YgiN minibinder: variant notes

The target is quinol monooxygenase YgiN from Pseudomonadota.

Target sequence: MSSSSQSLTAASAQGKKAQALNHGLLVTLDAKAGKQDQVATLLSNALNAAARESGTVTWYAYRITDTKFGIFDTFVDEHSRHAHLQGDIARALEQVGADVLDGAPQIQPISIVAAKI

Starting binder sequence: SLSFLSKKKQDDPLLAAIVSIFFRDLLVEAEDPEDIEKAIRIFEKAIEYFKKKGGLEREIKLAEEDLEKLRRKRQ

Every structure and binding effect on this page was computed; nothing here was measured.

I21M/F22M, predicted effect: strongly unfavorable for binding. Both residues sit in the binder's helix 2. In the starting design, the first reference, Ile21 lay against the target's Ala92 and Gln95. Phe22 filled a pocket formed by the target's Leu42, Asn45, Ala46, Ala49, Asp88, Ile89 and Ala92, and its backbone hydrogen-bonded to Asn48 and Arg52. The variant could not be placed reliably, so its contacts are unknown. Methionine is greasy but not aromatic, which may have suited the pocket less well, though the two mutations cannot be separated. The reference stayed unchanged.

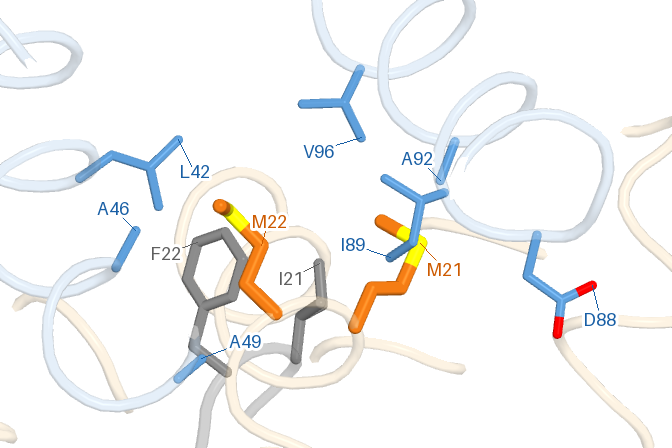
The binder's I21M/F22M, old side chains in gray and new in orange, near the target's Leu42, Ala46, Asp88, Ile89 and Ala92 in blue. These views use one predicted model apiece and draw its polar contacts as dashes; some don't hold up in repeat predictions, and the text doesn't count them.

Provided L15V/I18M/F22Y was present, the binder's hold on the target was predicted to loosen greatly. All three positions are in helix 2. Leu15 had touched the target's Thr41, Ile18 had rested on Leu42, Asn45 and Val96, and Phe22 had filled its pocket. No trustworthy arrangement came out for the variant. One possible reason is that tyrosine brought a polar hydroxyl to a largely greasy pocket, but any of the three mutations could have contributed. The reference was kept.

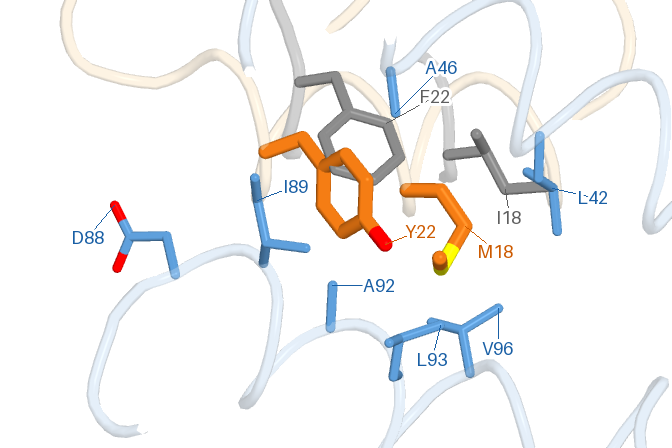
The binder's I18M and F22Y beside the target's Leu42, Ala46, Asp88, Ile89, Ala92 and Val96.

One would have expected the I21M/F50L/K53H variant, compared with the reference, to bind the target far more weakly. Ile21 had covered the target's Ala92 and Gln95. In helix 3, Phe50 had only grazed Gln95, while Lys53 had lain along Gln95 and formed a salt bridge with Asp99. The new contacts could not be read with confidence. Histidine carries a positive charge less dependably than lysine, so a weaker link to Asp99 may have played a part. The reference did not change.

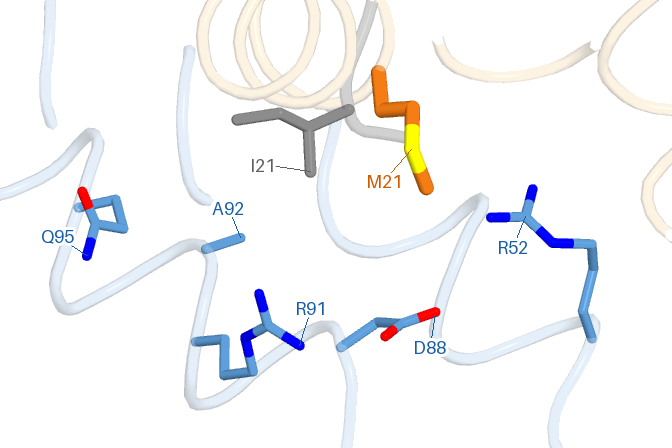
The binder's I21M near the target's Arg52, Asp88, Arg91, Ala92 and Gln95.

I21V, predicted effect: strongly unfavorable for binding. This mutation stood alone, so the predicted loss belongs to position 21 itself. Ile21 had packed against the target's Ala92 and Gln95; with valine, the binder had no dependable placement. Valine is just as greasy but smaller, and probably covered this surface less fully. Isoleucine stayed in the reference.

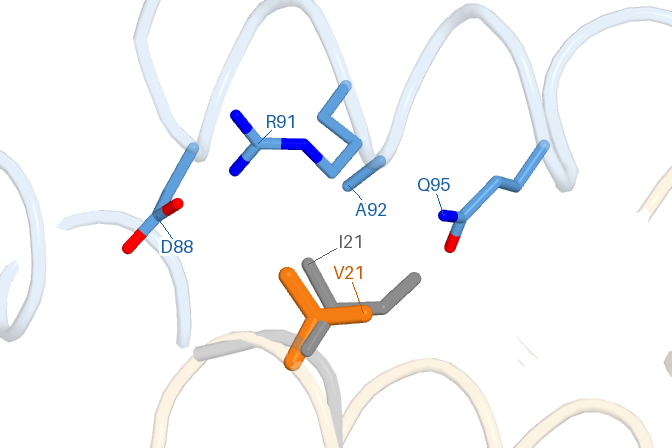
The binder's I21V beside the target's Asp88, Arg91, Ala92 and Gln95.

Provided V19Y was present, the binder's hold on the target was predicted to stay about the same. Val19, in helix 2, had merely grazed the target's Asn45. The larger tyrosine rested firmly on it, but Ile18 lost its own contact with Asn45, and Glu59 in helix 4 lost a hydrogen bond to Gln95. The gain and the losses may have roughly cancelled. The mutation was not carried forward.

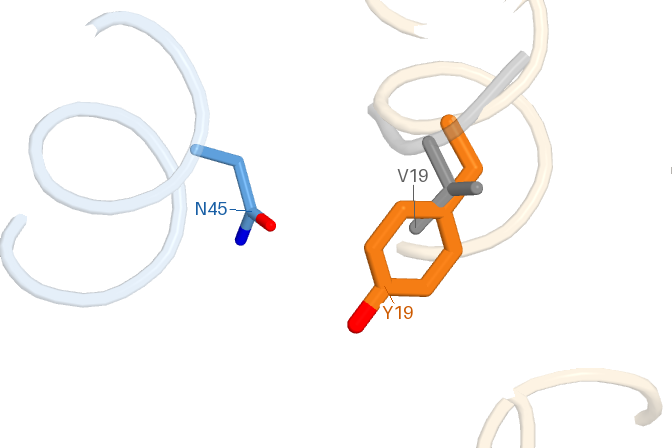
The binder's V19Y next to the target's Asn45.

One would have expected the I21K/F22I variant, compared with the reference, to bind the target far more weakly. Ile21 had covered the target's Ala92 and Gln95, and Phe22 had occupied the neighboring pocket. The model gave no reliable position for either replacement. Lysine put a charge where a greasy side chain had been, and isoleucine removed the aromatic ring; either change, or both, may have been costly. The reference was retained.

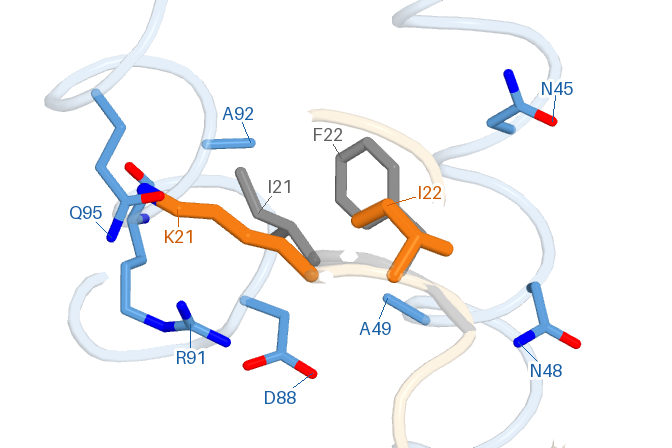
The binder's I21K/F22I, laid onto the earlier design's pose, near the target's Asn45, Asn48, Ala49, Asp88, Ala92 and Gln95.

L15K/I21F/E59P, predicted effect: strongly unfavorable for binding. Leu15 had touched the target's Thr41, Ile21 had covered Ala92 and Gln95, and Glu59 had packed on Gln95 and hydrogen-bonded to it. The variant's interface was too uncertain to describe. Proline cannot reproduce glutamate's side-chain hydrogen bond, which may be part of the reason, but the mutations were not tested apart here. None was kept.

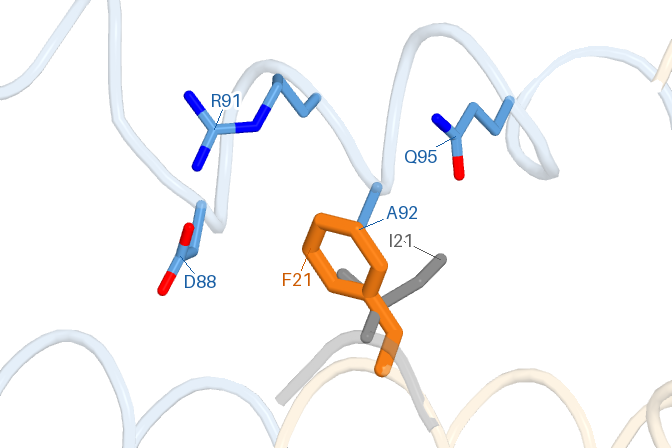
The binder's I21F beside the target's Asp88, Arg91, Ala92 and Gln95.

Provided I18A/I21F/E59Q was present, the binder's hold on the target was predicted to loosen. The whole binder shifted. Ala18 now met the target's Ala92 instead of Leu42, Asn45 and Val96; Phe21 moved from Ala92 and Gln95 to Arg52; and Gln59 left Gln95 and only skimmed Arg52. Leu14 also lost Gln38 and Val96, and Phe22 lost Asp88. Alanine's small size may have left the surface near Leu42 poorly covered, though no single mutation can be blamed. The reference stood.

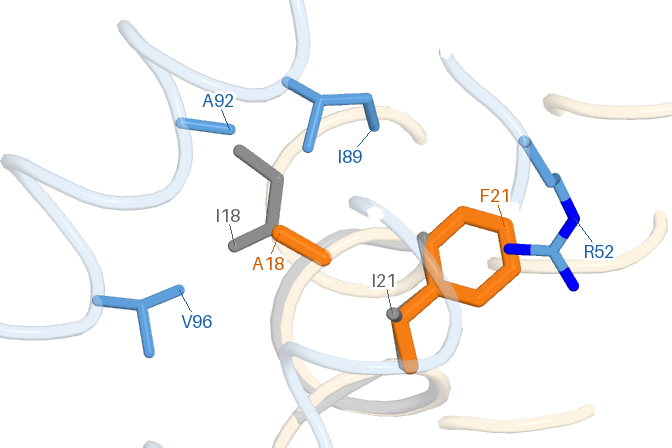
The binder's I18A and I21F, with the old binder laid onto the new pose, near the target's Arg52, Ile89, Ala92 and Val96.

One would have expected the I21F variant, compared with the reference, to bind the target more weakly. Phe21 still packed on the target's Ala92 and Gln95, as Ile21 had, but Glu59 lost its hydrogen bond to Gln95. The bulkier ring may have fitted less comfortably beside Gln95. Since the direct packing survived, the contacts explain the result only in part. Ile21 was kept.

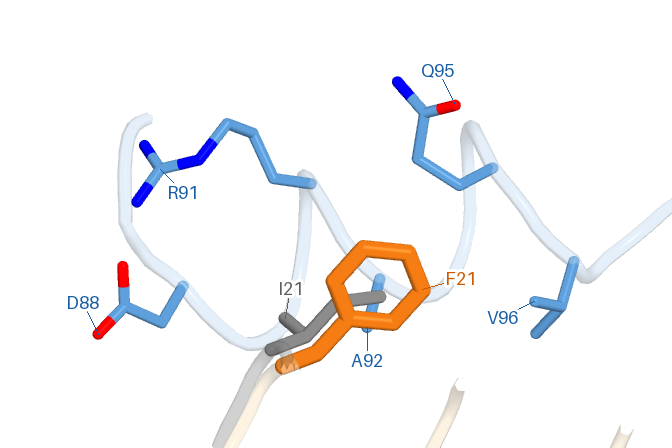
The binder's I21F near the target's Asp88, Arg91, Ala92, Gln95 and Val96.

L15Y/F23Y, predicted effect: favorable for binding. Tyr15 kept Leu15's contact with the target's Thr41, and Tyr23 kept Phe23's contacts with Asn45 and Asn48. Elsewhere, Lys9 in helix 1 gained a hydrogen bond to Thr41. Tyrosine can pair an aromatic face with a polar group, which plausibly suits these polar neighbors, but the variant does not show which mutation mattered. Both were carried into the new reference.

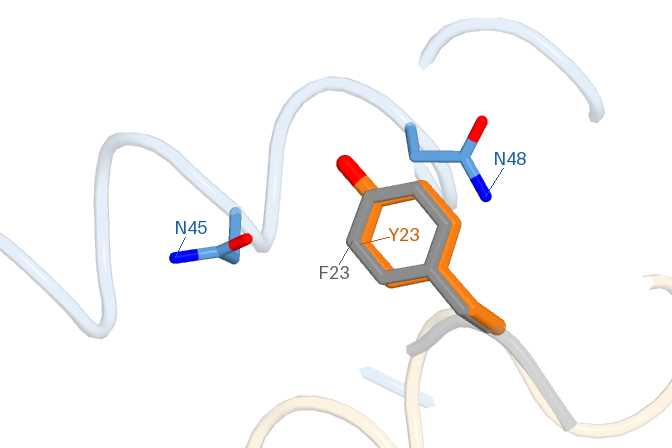
The binder's F23Y beside the target's Asn45 and Asn48.

Provided D11E/Y23F/L26E was present, the binder's hold on the target was predicted to tighten. Position 11, in helix 1, had no steady target contact before or after. Phe23, the starting residue restored, still packed on the target's Asn45 and Asn48. Leu26, at the far end of helix 2, had been idle; Glu26 hydrogen-bonded to Asn48 and formed a salt bridge with Arg52. The binder's Asp25 also paired with Arg52, and Ile21 reached Asp88, while Lys9 lost its bond to Thr41. Opposite charges at Arg52 probably helped, though the mutations came together. All three entered the reference.

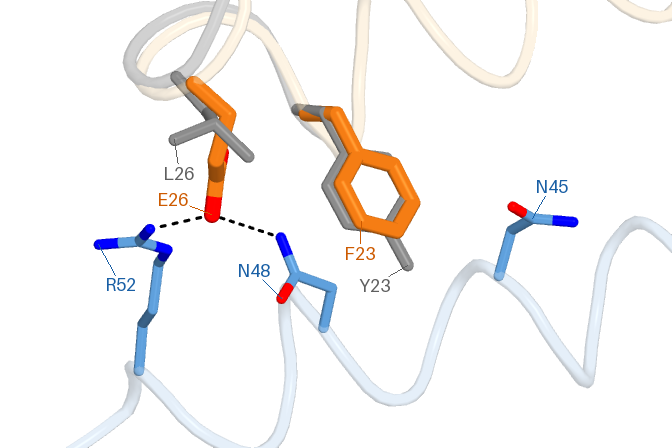
The binder's Y23F and L26E near the target's Asn45, Asn48 and Arg52.

One would have expected the F22I/F23S/F50W variant, compared with the reference, to bind the target far more weakly. Phe22 had filled the pocket from the target's Leu42 to Ala92, with a backbone hydrogen bond to Asn48. Phe23 had packed on Asn45 and Asn48, and Phe50 had lightly brushed Gln95. The replacements had no clear positions. Losing both helix 2 rings may have stripped away too much greasy surface, but F50W cannot be excluded. The reference was unchanged.

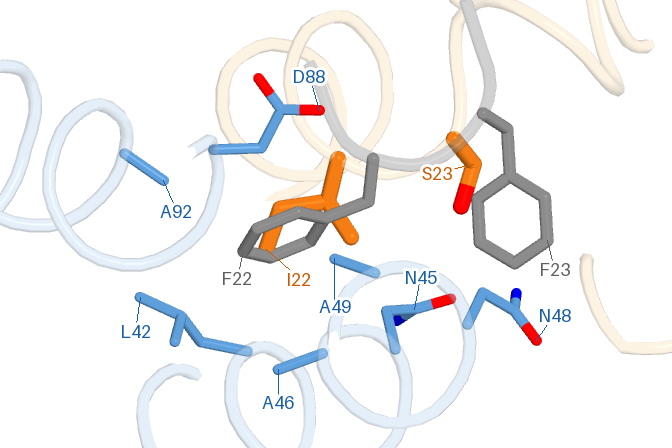
The binder's F22I/F23S beside the target's Leu42, Asn45, Ala46, Asn48, Asp88 and Ala92.

I21T/F22H/K53R, predicted effect: strongly unfavorable for binding. Ile21 had packed on the target's Asp88 and Ala92, Phe22 had held the main pocket, and Lys53 had rested on Gln95. The modelled interface was not reliable enough to show what replaced these contacts. Threonine and histidine are both more polar than the residues they replaced, a likely drawback against greasy surface. The effects remain entangled, and the mutations were dropped.

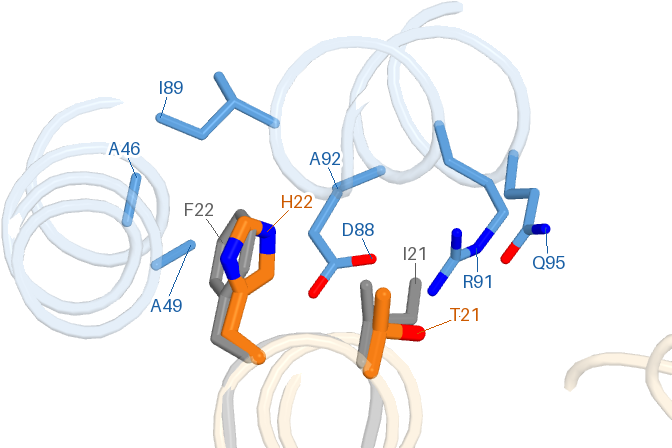
The binder's I21T/F22H, laid onto the earlier design's pose, near the target's Ala46, Ala49, Asp88, Ile89 and Ala92.

Provided E26D/E59L was present, the binder's hold on the target was predicted to loosen greatly. Asp26 kept the salt bridge with the target's Arg52 but lost the hydrogen bond to Asn48. Leu59 still packed on Gln95 but could no longer hydrogen-bond to it. Aspartate is shorter than glutamate, which may explain the lost reach to Asn48. These modest changes do not fully account for so large a predicted drop. The reference kept both glutamates.

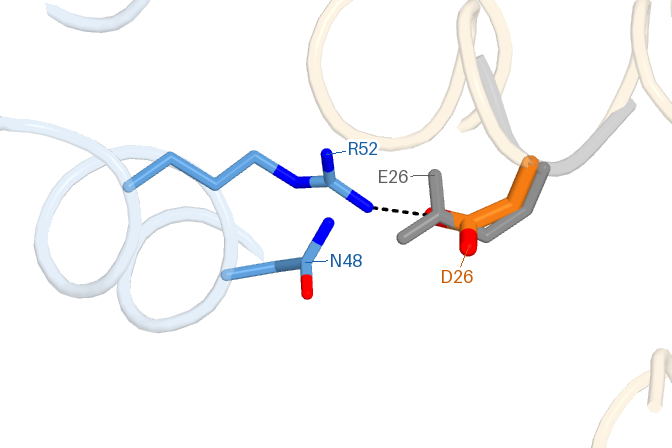
The binder's E26D beside the target's Asn48 and Arg52.

One would have expected the L14K/F23H variant, compared with the reference, to bind the target far more weakly. Leu14, near the start of helix 2, had packed on the target's Gln38 and Val96, and Phe23 on Asn45 and Asn48. Neither new side chain could be located with confidence. Lysine's charge was probably a poor match for greasy Val96, but F23H may have contributed. The reference was left alone.

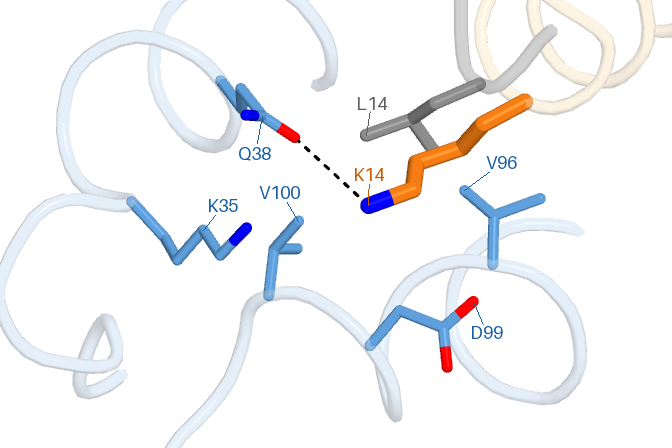
The binder's L14K near the target's Lys35, Gln38, Val96, Asp99 and Val100.

K9Y, predicted effect: favorable for binding. Lys9 had no steady target contact in the reference. Tyr9 packed on the target's Thr41 and hydrogen-bonded to Asn45. Tyr15 also reached Gln38, although Ile18 lost Asn45. Tyrosine's ring and hydroxyl together likely suited this mixed patch. As the only mutation, K9Y can be credited with the predicted gain, and it joined the reference.

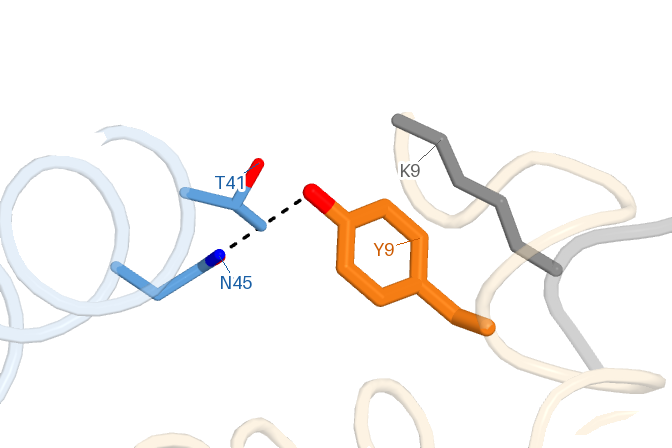
The binder's K9Y beside the target's Thr41 and Asn45.

Provided F22N was present, the binder's hold on the target was predicted to loosen greatly. Phe22 had filled the pocket lined by the target's Leu42, Asn45, Ala46, Ala49, Asp88, Ile89 and Ala92. With asparagine, no dependable interface emerged. A small polar side chain probably could not replace the greasy ring. This mutation was tested alone, so the predicted loss belongs to position 22.

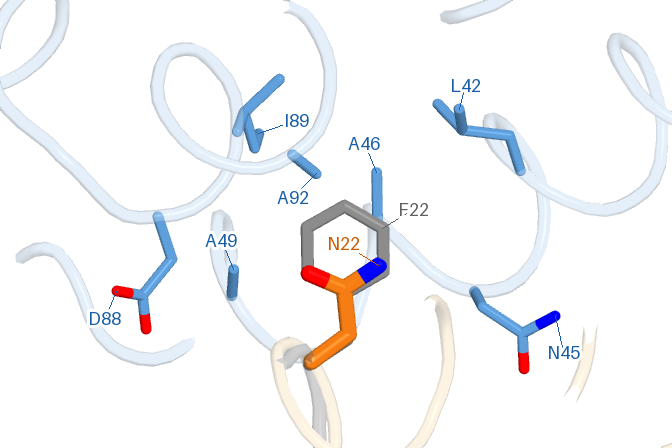
The binder's F22N, laid onto the earlier design's pose, near the target's Leu42, Ala46, Ala49, Ile89 and Ala92.

The overall best was therefore the K9Y variant, which also carries D11E, L15Y and L26E, with Phe23 as at the start. It was predicted to bind far better than the starting design.

Final binder sequence: SLSFLSKKYQEDPLYAAIVSIFFRDELVEAEDPEDIEKAIRIFEKAIEYFKKKGGLEREIKLAEEDLEKLRRKRQ

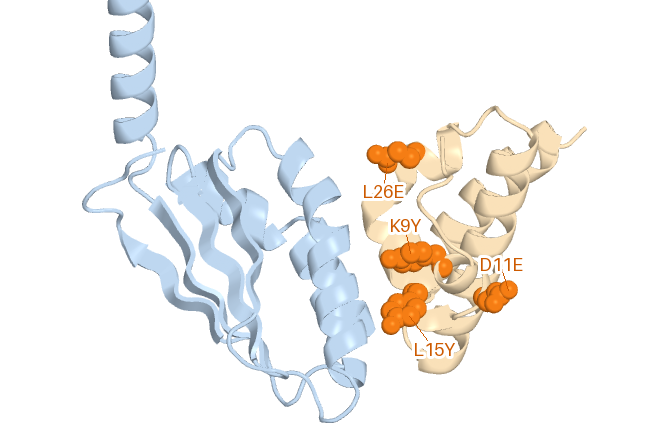
The whole final complex, with the target in pale blue, the binder in pale orange and the side chains that differ from the start as orange spheres.

For this target, the predictions favor a binder whose helix 2 presents a greasy face. Its center is Phe22, in the pocket between the target's Leu42 and Ala92: every replacement tried there came with a large predicted loss, and F22N showed this alone. Position 21 favors isoleucine; valine and phenylalanine each did worse alone, so both smaller and bulkier side chains are best avoided. Leu14 and Ile18 appear to want to stay greasy, but their replacements were tested only in combinations.

Around that core, the predictions favor side chains that also offer polar groups. Tyr9 suits the target's Thr41 and Asn45, the clearest single gain. Tyr15 fits beside Gln38 and Thr41, though its own share is unproven. Phe23 serves well against Asn45 and Asn48, and tyrosine there was not needed for the later gains. Glu26 is favored opposite Asn48 and Arg52, with shortening it a risk not tested alone. In helix 3, Tyr49 and Lys53 both engage Asp99; Tyr49 was never varied, and Lys53 only alongside other mutations, so keeping them is the cautious choice.